Side-chain swaps in a minibinder against a Pseudoxanthomonas DUF2249 domain-containing protein

Target, a DUF2249 domain-containing protein from Pseudoxanthomonas: MAHLLDLRHLPPPEPMQRILDALEVLPVRAVLVALTPFRPVPLLPMLEAQGWAWRLRDLPEGGCRIAIWRRPRSRAGSIAAPAAGAATARA

Starting binder: YEELAEEFLEKQRAIIREYKPKATTPRAQRAVLLLEFIDYYMEQLAKQLRAAGGEISEEEKERRVREFIEHGDRETAKIIEALR

All structures and outcomes described here are computed predictions rather than measurements, and real binding may differ.

1. Y41S, in the binder's second helix, improves predicted binding. Tyr41 lies against target Pro12, Pro37 and Phe38, whereas serine reaches only Pro12 and Phe38. Binder Phe37 and Tyr40 now meet target Phe38, although Phe37 leaves target Pro42 and binder Leu33 leaves target Met16 and Pro42. Removing the bulky ring may let its neighbours settle around the target's phenylalanine. This design becomes the parent, the running best on which further swaps are made.

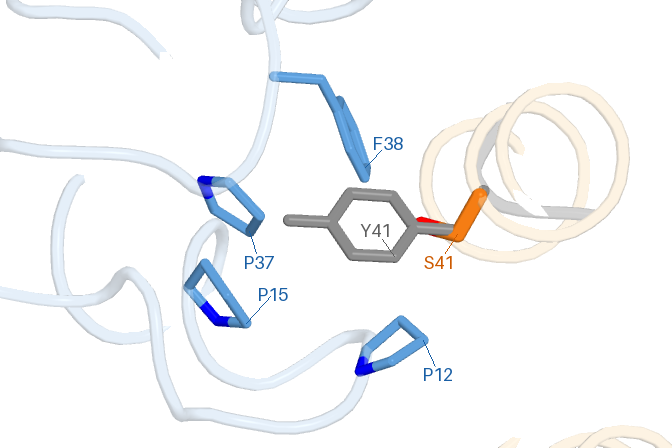
Y41S with target Pro12, Pro15, Pro37 and Phe38, showing the old side chain in gray, the new one in orange and target residues in blue. Here and below, any dashes link polar atoms that lie close in one sampled model; the text follows the consensus of the predictions, so the two can differ.

2. With R30H+L33I+I38D+Y40L, all in the second helix, predicted binding is weaker. His30 stays on target Leu20 but lacks the arginine's salt bridge to target Asp21, and Leu40 no longer reaches target Val41. Asp38 puts a charge against the nonpolar rings of target Pro12 and Pro13. Any of these may outweigh the new contacts of Ile33 with target Met16 and Pro42. The parent is kept.

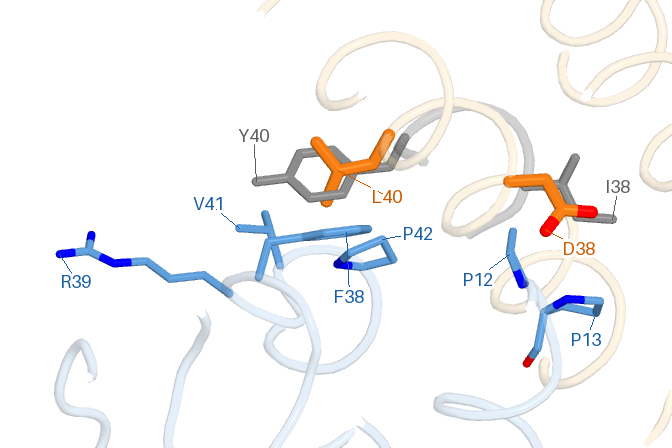
Y40L and I38D with target Pro12, Pro13, Phe38, Val41 and Pro42.

3. Predicted affinity falls sharply with L34F+I38Y+Y40I. In the parent, Leu34 rests on target Pro13, Met16 and Gln17, Ile38 on target Pro12 and Pro13, and Tyr40 on target Phe38, Val41 and Pro42. The variant cannot be placed reliably on the target, so its contacts are unknown. Aromatic rings at binder positions 34 and 38 may crowd the surface around target Pro13. The swaps are discarded.

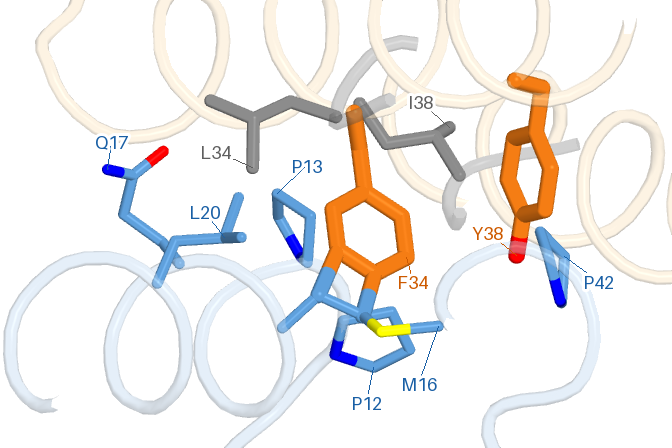
L34F and I38Y with target Pro12, Pro13, Met16 and Gln17.

4. F37H+S41T+Q44E reduces predicted binding and is not kept. His37 retains the phenylalanine's contacts with target Pro12, Pro13, Pro15 and Met16, and Thr41 and Glu44 touch the same residues as their predecessors. Target Phe38, however, loses binder residues 37 and 40 while gaining binder Gln48. Poorer aromatic packing there is a possible cause, though no single swap can be blamed.

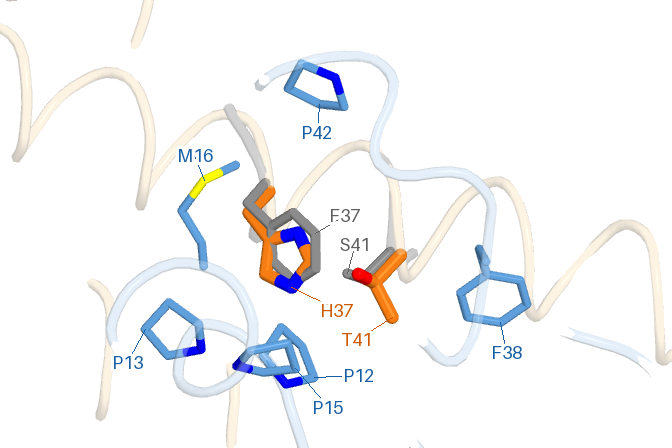
F37H and S41T with target Pro12, Pro13, Pro15, Met16 and Phe38.

5. E75A, in the third helix, makes predicted binding weaker. Alanine touches target Pro13 as the glutamate does. Elsewhere, binder Arg30 gains a salt bridge to target Glu24, and binder Leu33 picks up target Met16 and Pro42. These contacts do not explain the decline, and the parent keeps Glu75.

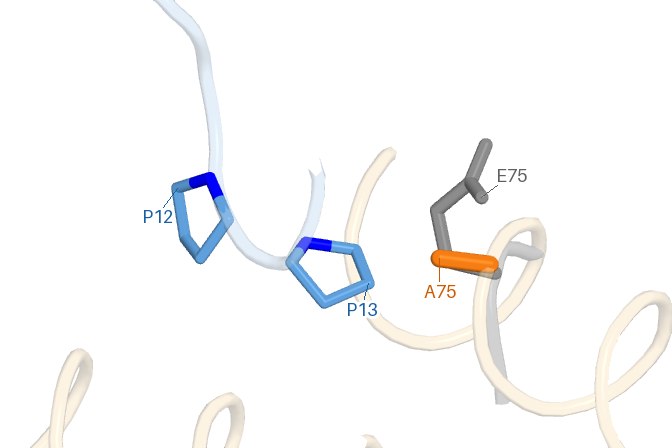
E75A beside target Pro12 and Pro13.

6. Under L34G+F68Y+H71I, predicted binding is greatly reduced. Gly34 only grazes target Pro13 and Met16, and glycine also tends to destabilize a helix. In the third helix, Tyr68 stays on target Pro12, while Ile71 keeps target Pro11 but cannot form the histidine's hydrogen bond to the Pro12 backbone. Binder Phe37 shifts from target Pro12, Pro15 and Phe38 toward Pro40 and Pro42. Both the missing leucine and the missing bond may contribute, and the parent stands.

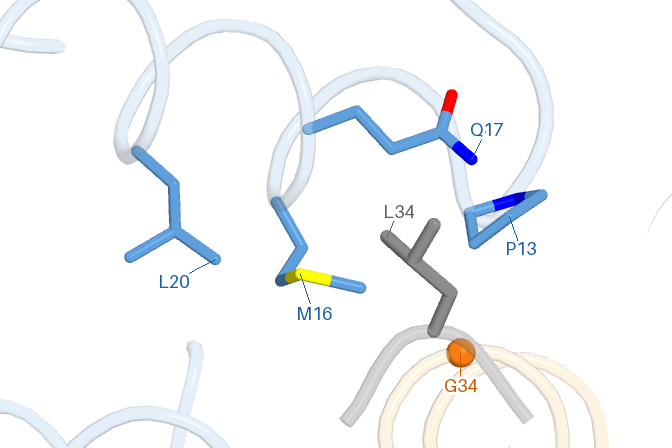
L34G with target Pro13, Met16, Gln17 and Leu20.

7. Q44V leaves predicted binding essentially unchanged. Glutamine and valine both lie against target Phe38 from the second helix, and no other contact changes, which suggests that the amide is dispensable here. The parent retains Gln44.

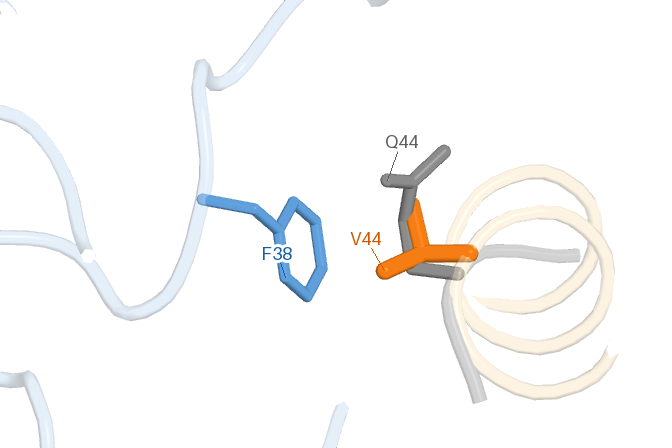
Q44V beside target Phe38.

8. This round combines R13S+F37D+E55A+E75A, and predicted affinity falls. Binder Phe37 spans target Pro12, Pro13, Pro15, Met16 and Phe38, but Asp37 touches only Met16, and binder Tyr40 also leaves Phe38. Binder positions 13, in the first helix, and 55, in a loop, have no lasting contact with the target. Ala75 remains on target Pro13. Because E75A is unfavourable alone, the decline cannot be assigned to the aspartate. None of the swaps is kept.

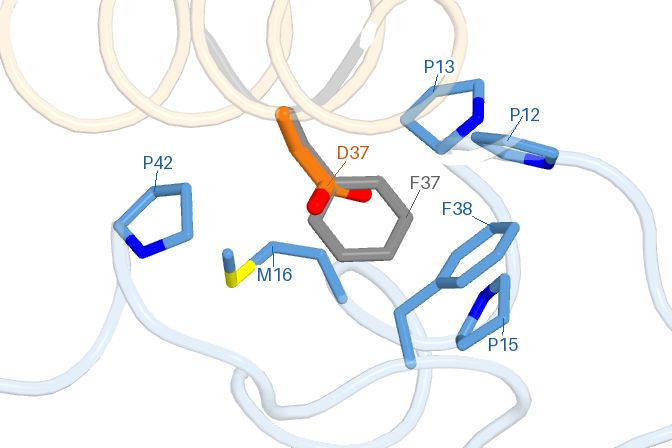
F37D with target Pro12, Pro13, Pro15, Met16 and Phe38.

9. Predicted binding is much weaker with F37L. Leucine keeps target Pro12, Pro13 and Met16 and adds Pro42, but gives up Pro15 and Phe38. A flat ring packs well against prolines, and a branched side chain may fit this surface poorly despite being hydrophobic. The parent keeps Phe37.

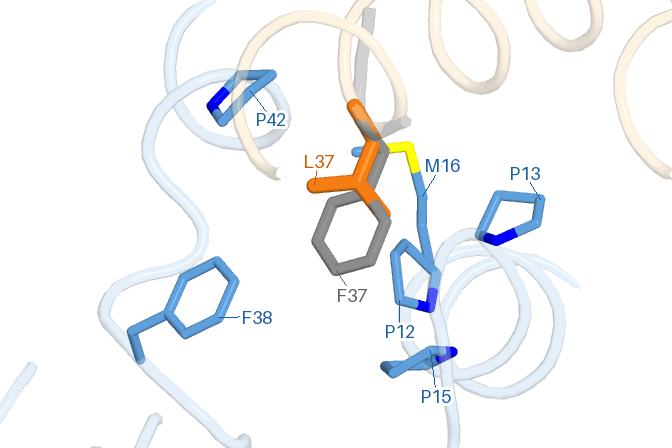
F37L with target Pro12, Pro13, Pro15, Met16, Phe38 and Pro42.

10. F37H+Y40H+S41T+Q44E gives about the same predicted binding as the parent, which is retained. The variant differs from that of round 4 only by Y40H, so this swap appears to offset the earlier loss. His40 packs against target Phe38, Val41 and Pro42, as the parent's tyrosine does, and adds a hydrogen bond to the backbone of target Arg39, a plausible source of the recovery. Binder Leu33 and Glu36 also reach target Met16 and Pro42, respectively.

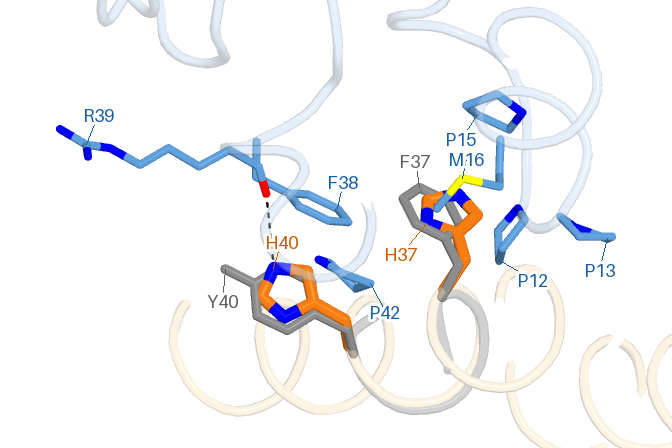
F37H and Y40H with target Pro13, Met16, Phe38, Arg39 and Pro42.

11. With F37D+L49H+F68M, predicted affinity rises. Asp37 keeps only target Pro13 and Met16 from the phenylalanine's broad footprint, and binder Tyr40 loses target Phe38. Met68 takes over the packing against target Pro12, while His49, in the second helix, makes no persistent target contact. The contacts do not account for the gain. F37D also appears in the unfavourable set of round 8, so the accompanying swaps evidently matter. All three are carried into the new parent.

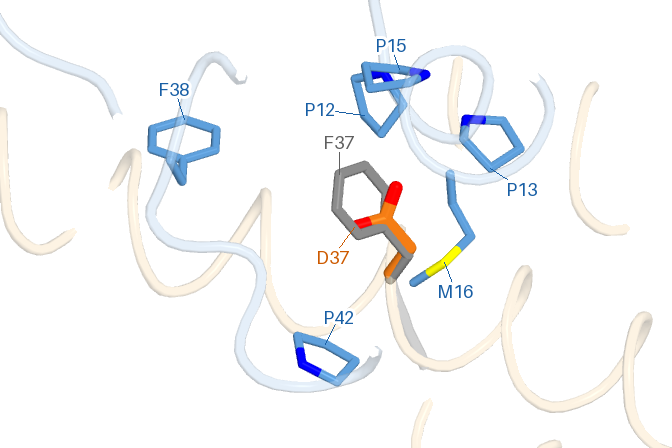
F37D with target Pro12, Pro13, Pro15, Met16 and Phe38.

12. I38L reduces predicted binding. Binder Ile38 touches target Pro12 and Pro13, whereas leucine touches only Pro12. Binder Asp37 also loses Pro13 and binder Met68 loses Pro12, although binder Leu45 gains target Phe38. The two side chains are isomers, so the branching of isoleucine probably suits this proline pair better. Ile38 stays.

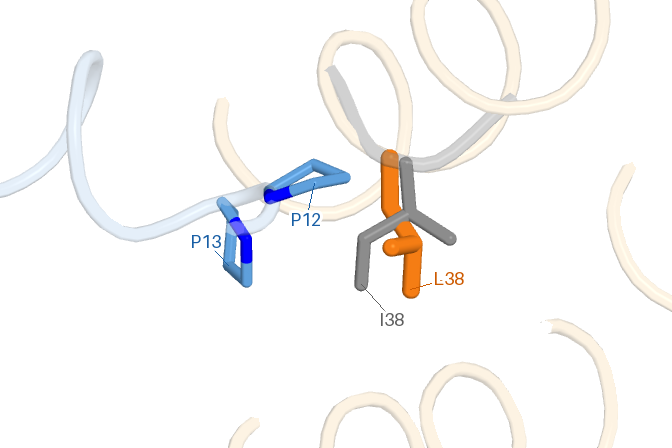
I38L beside target Pro12 and Pro13.

13. For R13E+T25S+D37F+E75Q, predicted binding is weaker. The restored Phe37 again covers target Pro12, Pro13, Pro15, Met16 and Phe38, while binder Ile38 loses Pro12. Gln75 remains on target Pro13, and neither binder Glu13 nor the binder's loop residue Ser25 engages the target consistently. The wider footprint of the ring is not enough to favour this set, and the cause of the decline is unresolved. The parent is unaltered.

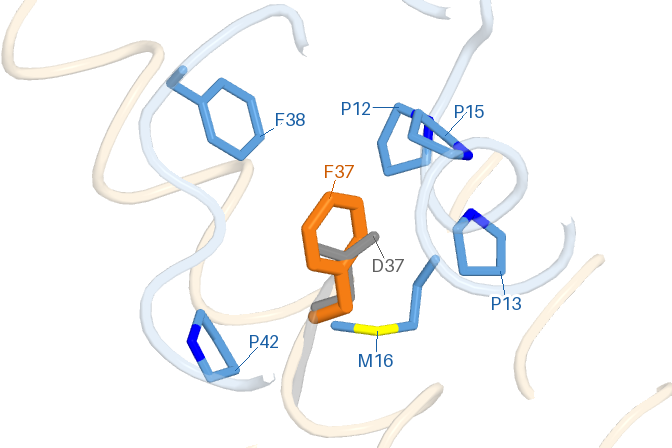
D37F with target Pro12, Pro13, Pro15, Met16 and Phe38.

14. K20R+H71N+D73T+E75A makes predicted binding stronger. Asn71 keeps target Pro11 without the histidine's hydrogen bond to the Pro12 backbone, Ala75 keeps target Pro13, and binder Arg20 and Thr73 form no stable target contacts. Binder Arg30 gains a salt bridge to target Glu24 and binder Leu33 gains target Met16 and Pro42, while binder Asp37 and Ile38 lose target Pro13 and Pro12, respectively. The same gains accompany a decline in round 5, so they are an incomplete explanation. All four swaps enter the parent.

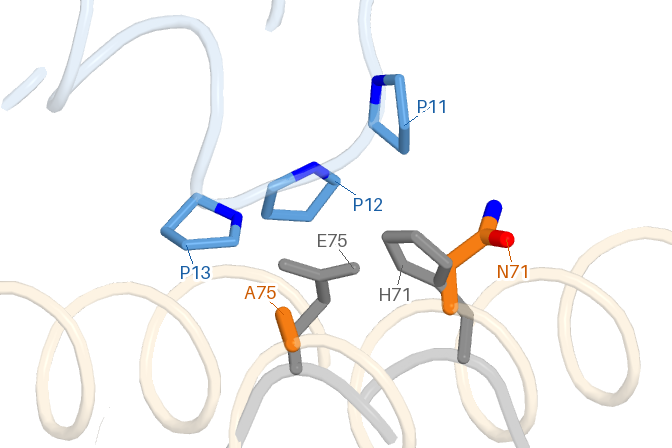
H71N and E75A with target Pro11, Pro12 and Pro13.

15. With L34Y, predicted affinity falls steeply. Tyrosine touches target Pro13, Met16 and Gln17, just as leucine does, but its surroundings rearrange. Binder Leu33 loses target Met16 and Pro42, and binder Gln48 loses target Phe38. Binder Arg30 gains a hydrogen bond to the backbone of target Leu20, and binder Ile38 and Leu45 reach target Pro12 and Phe38, respectively. The larger ring may force the second helix into a poorer fit. Leu34 is retained.

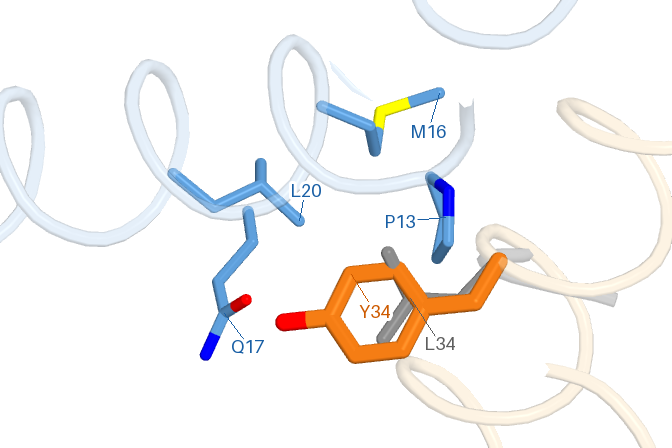
L34Y with target Pro13, Met16, Gln17 and Leu20.

16. L34T+Y40F+S41M+L45I greatly reduces predicted binding and is dropped. The short, polar Thr34 does not reach target Met16, and Phe40 lacks the hydroxyl with which this parent's Tyr40 bonds to the backbone of target Arg39. Met41 adds target Pro37 and Ile45 sits more firmly on target Phe38, but binder Met68 and Asn71 lose target Phe38 and Pro11, respectively. Lost packing, the missing bond and renewed bulk at binder position 41 are all possible causes.

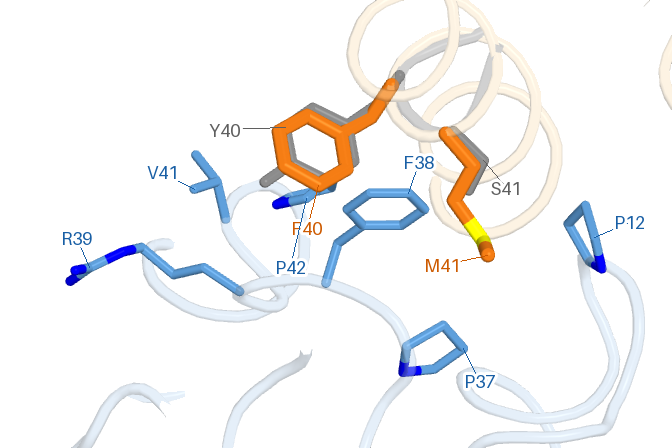
Y40F and S41M with target Pro12, Pro37, Phe38, Arg39, Val41 and Pro42.

17. Predicted binding is weaker with D37Q+M68F+K78E+I80M. The longer Gln37 keeps target Met16, reaches Pro42 and hydrogen-bonds to the backbone of target Arg39. Binder Tyr40 loses its own bond to that backbone, and binder Leu33 leaves target Met16 and Pro42, so the glutamine may be displacing its neighbours. Phe68 touches target Pro12 and Phe38 as methionine does, and binder positions 78 and 80, in the third helix, lie outside the regular interface. The parent is kept.

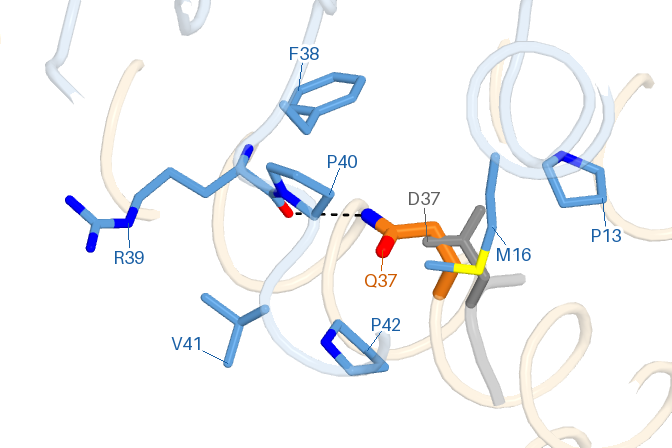
D37Q with target Met16, Phe38, Arg39, Pro40, Val41 and Pro42.

18. D37N lowers predicted affinity. Asparagine keeps the aspartate's contact with target Met16 and adds Pro13, so lost packing does not explain the result. Because the two residues are nearly the same size, the negative charge may matter, although Asp37 shows no salt bridge to the target. The parent keeps Asp37.

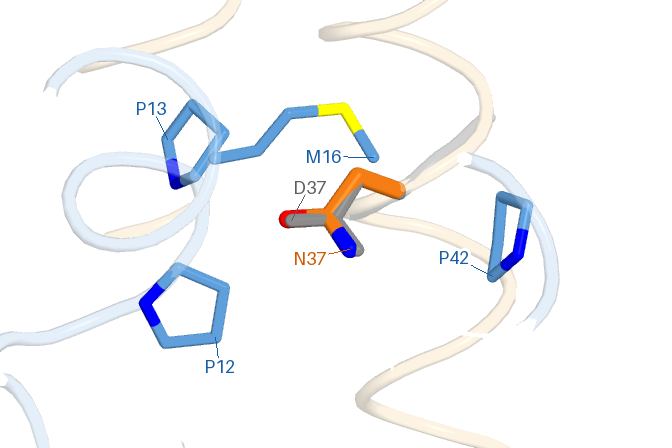
D37N with target Pro12, Pro13, Met16 and Pro42.

The best design is the parent from round 14, which carries K20R+F37D+Y41S+L49H+F68M+H71N+D73T+E75A. Its predicted binding is much stronger than that of the starting binder, and its interface is modelled with confidence.

Final binder: YEELAEEFLEKQRAIIREYRPKATTPRAQRAVLLLEDIDYSMEQLAKQHRAAGGEISEEEKERRVREMIENGTRATAKIIEALR

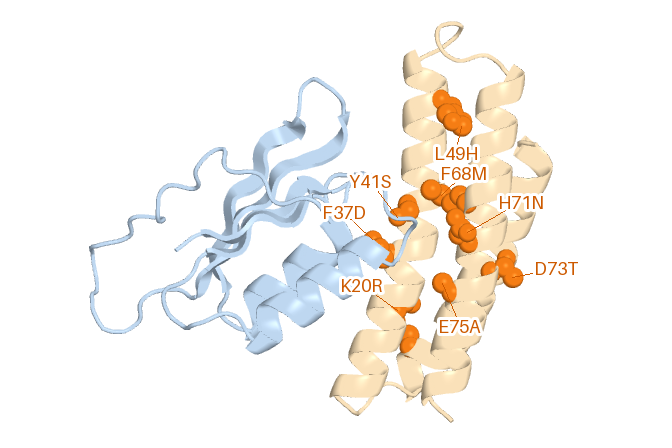
The final complex, with the target in pale blue, the binder in pale orange and side chains that differ from the start as orange spheres.

The predictions favour a binder that covers this proline-rich surface with closely fitted side chains from its second and third helices. The clearest preference is for binder Leu34, against target Pro13, Met16 and Gln17. Tyrosine alone sharply lowers predicted affinity there, as do combinations containing phenylalanine, glycine or threonine. Binder position 38 favours isoleucine over leucine against target Pro13, and position 41 favours a small serine over tyrosine beside target Pro12 and Phe38.

Around these residues, the best model has binder Arg30 paired with target Asp21 and Glu24, and binder Leu33 against target Met16 and Pro42, although neither is swapped alone. Binder position 40 appears to suit a ring that can both pack on target Val41 and Pro42 and hydrogen-bond to the Arg39 backbone, as tyrosine and histidine can. Binder Gln44 and Gln48 border target Phe38, with valine tolerated at 44.

Binder position 37 depends on context. Phenylalanine is strongly preferred to leucine in the earlier parent, and aspartate to asparagine in the final one. Binder Met68, Asn71 and Ala75 line target Pro11 to Pro13, but are favoured only as parts of combinations, and E75A alone reduces predicted binding. The predictions argue against resizing binder Leu34, placing leucine at binder position 37 or 38, restoring bulk at 41, or choosing a side chain simply because it touches more of the target.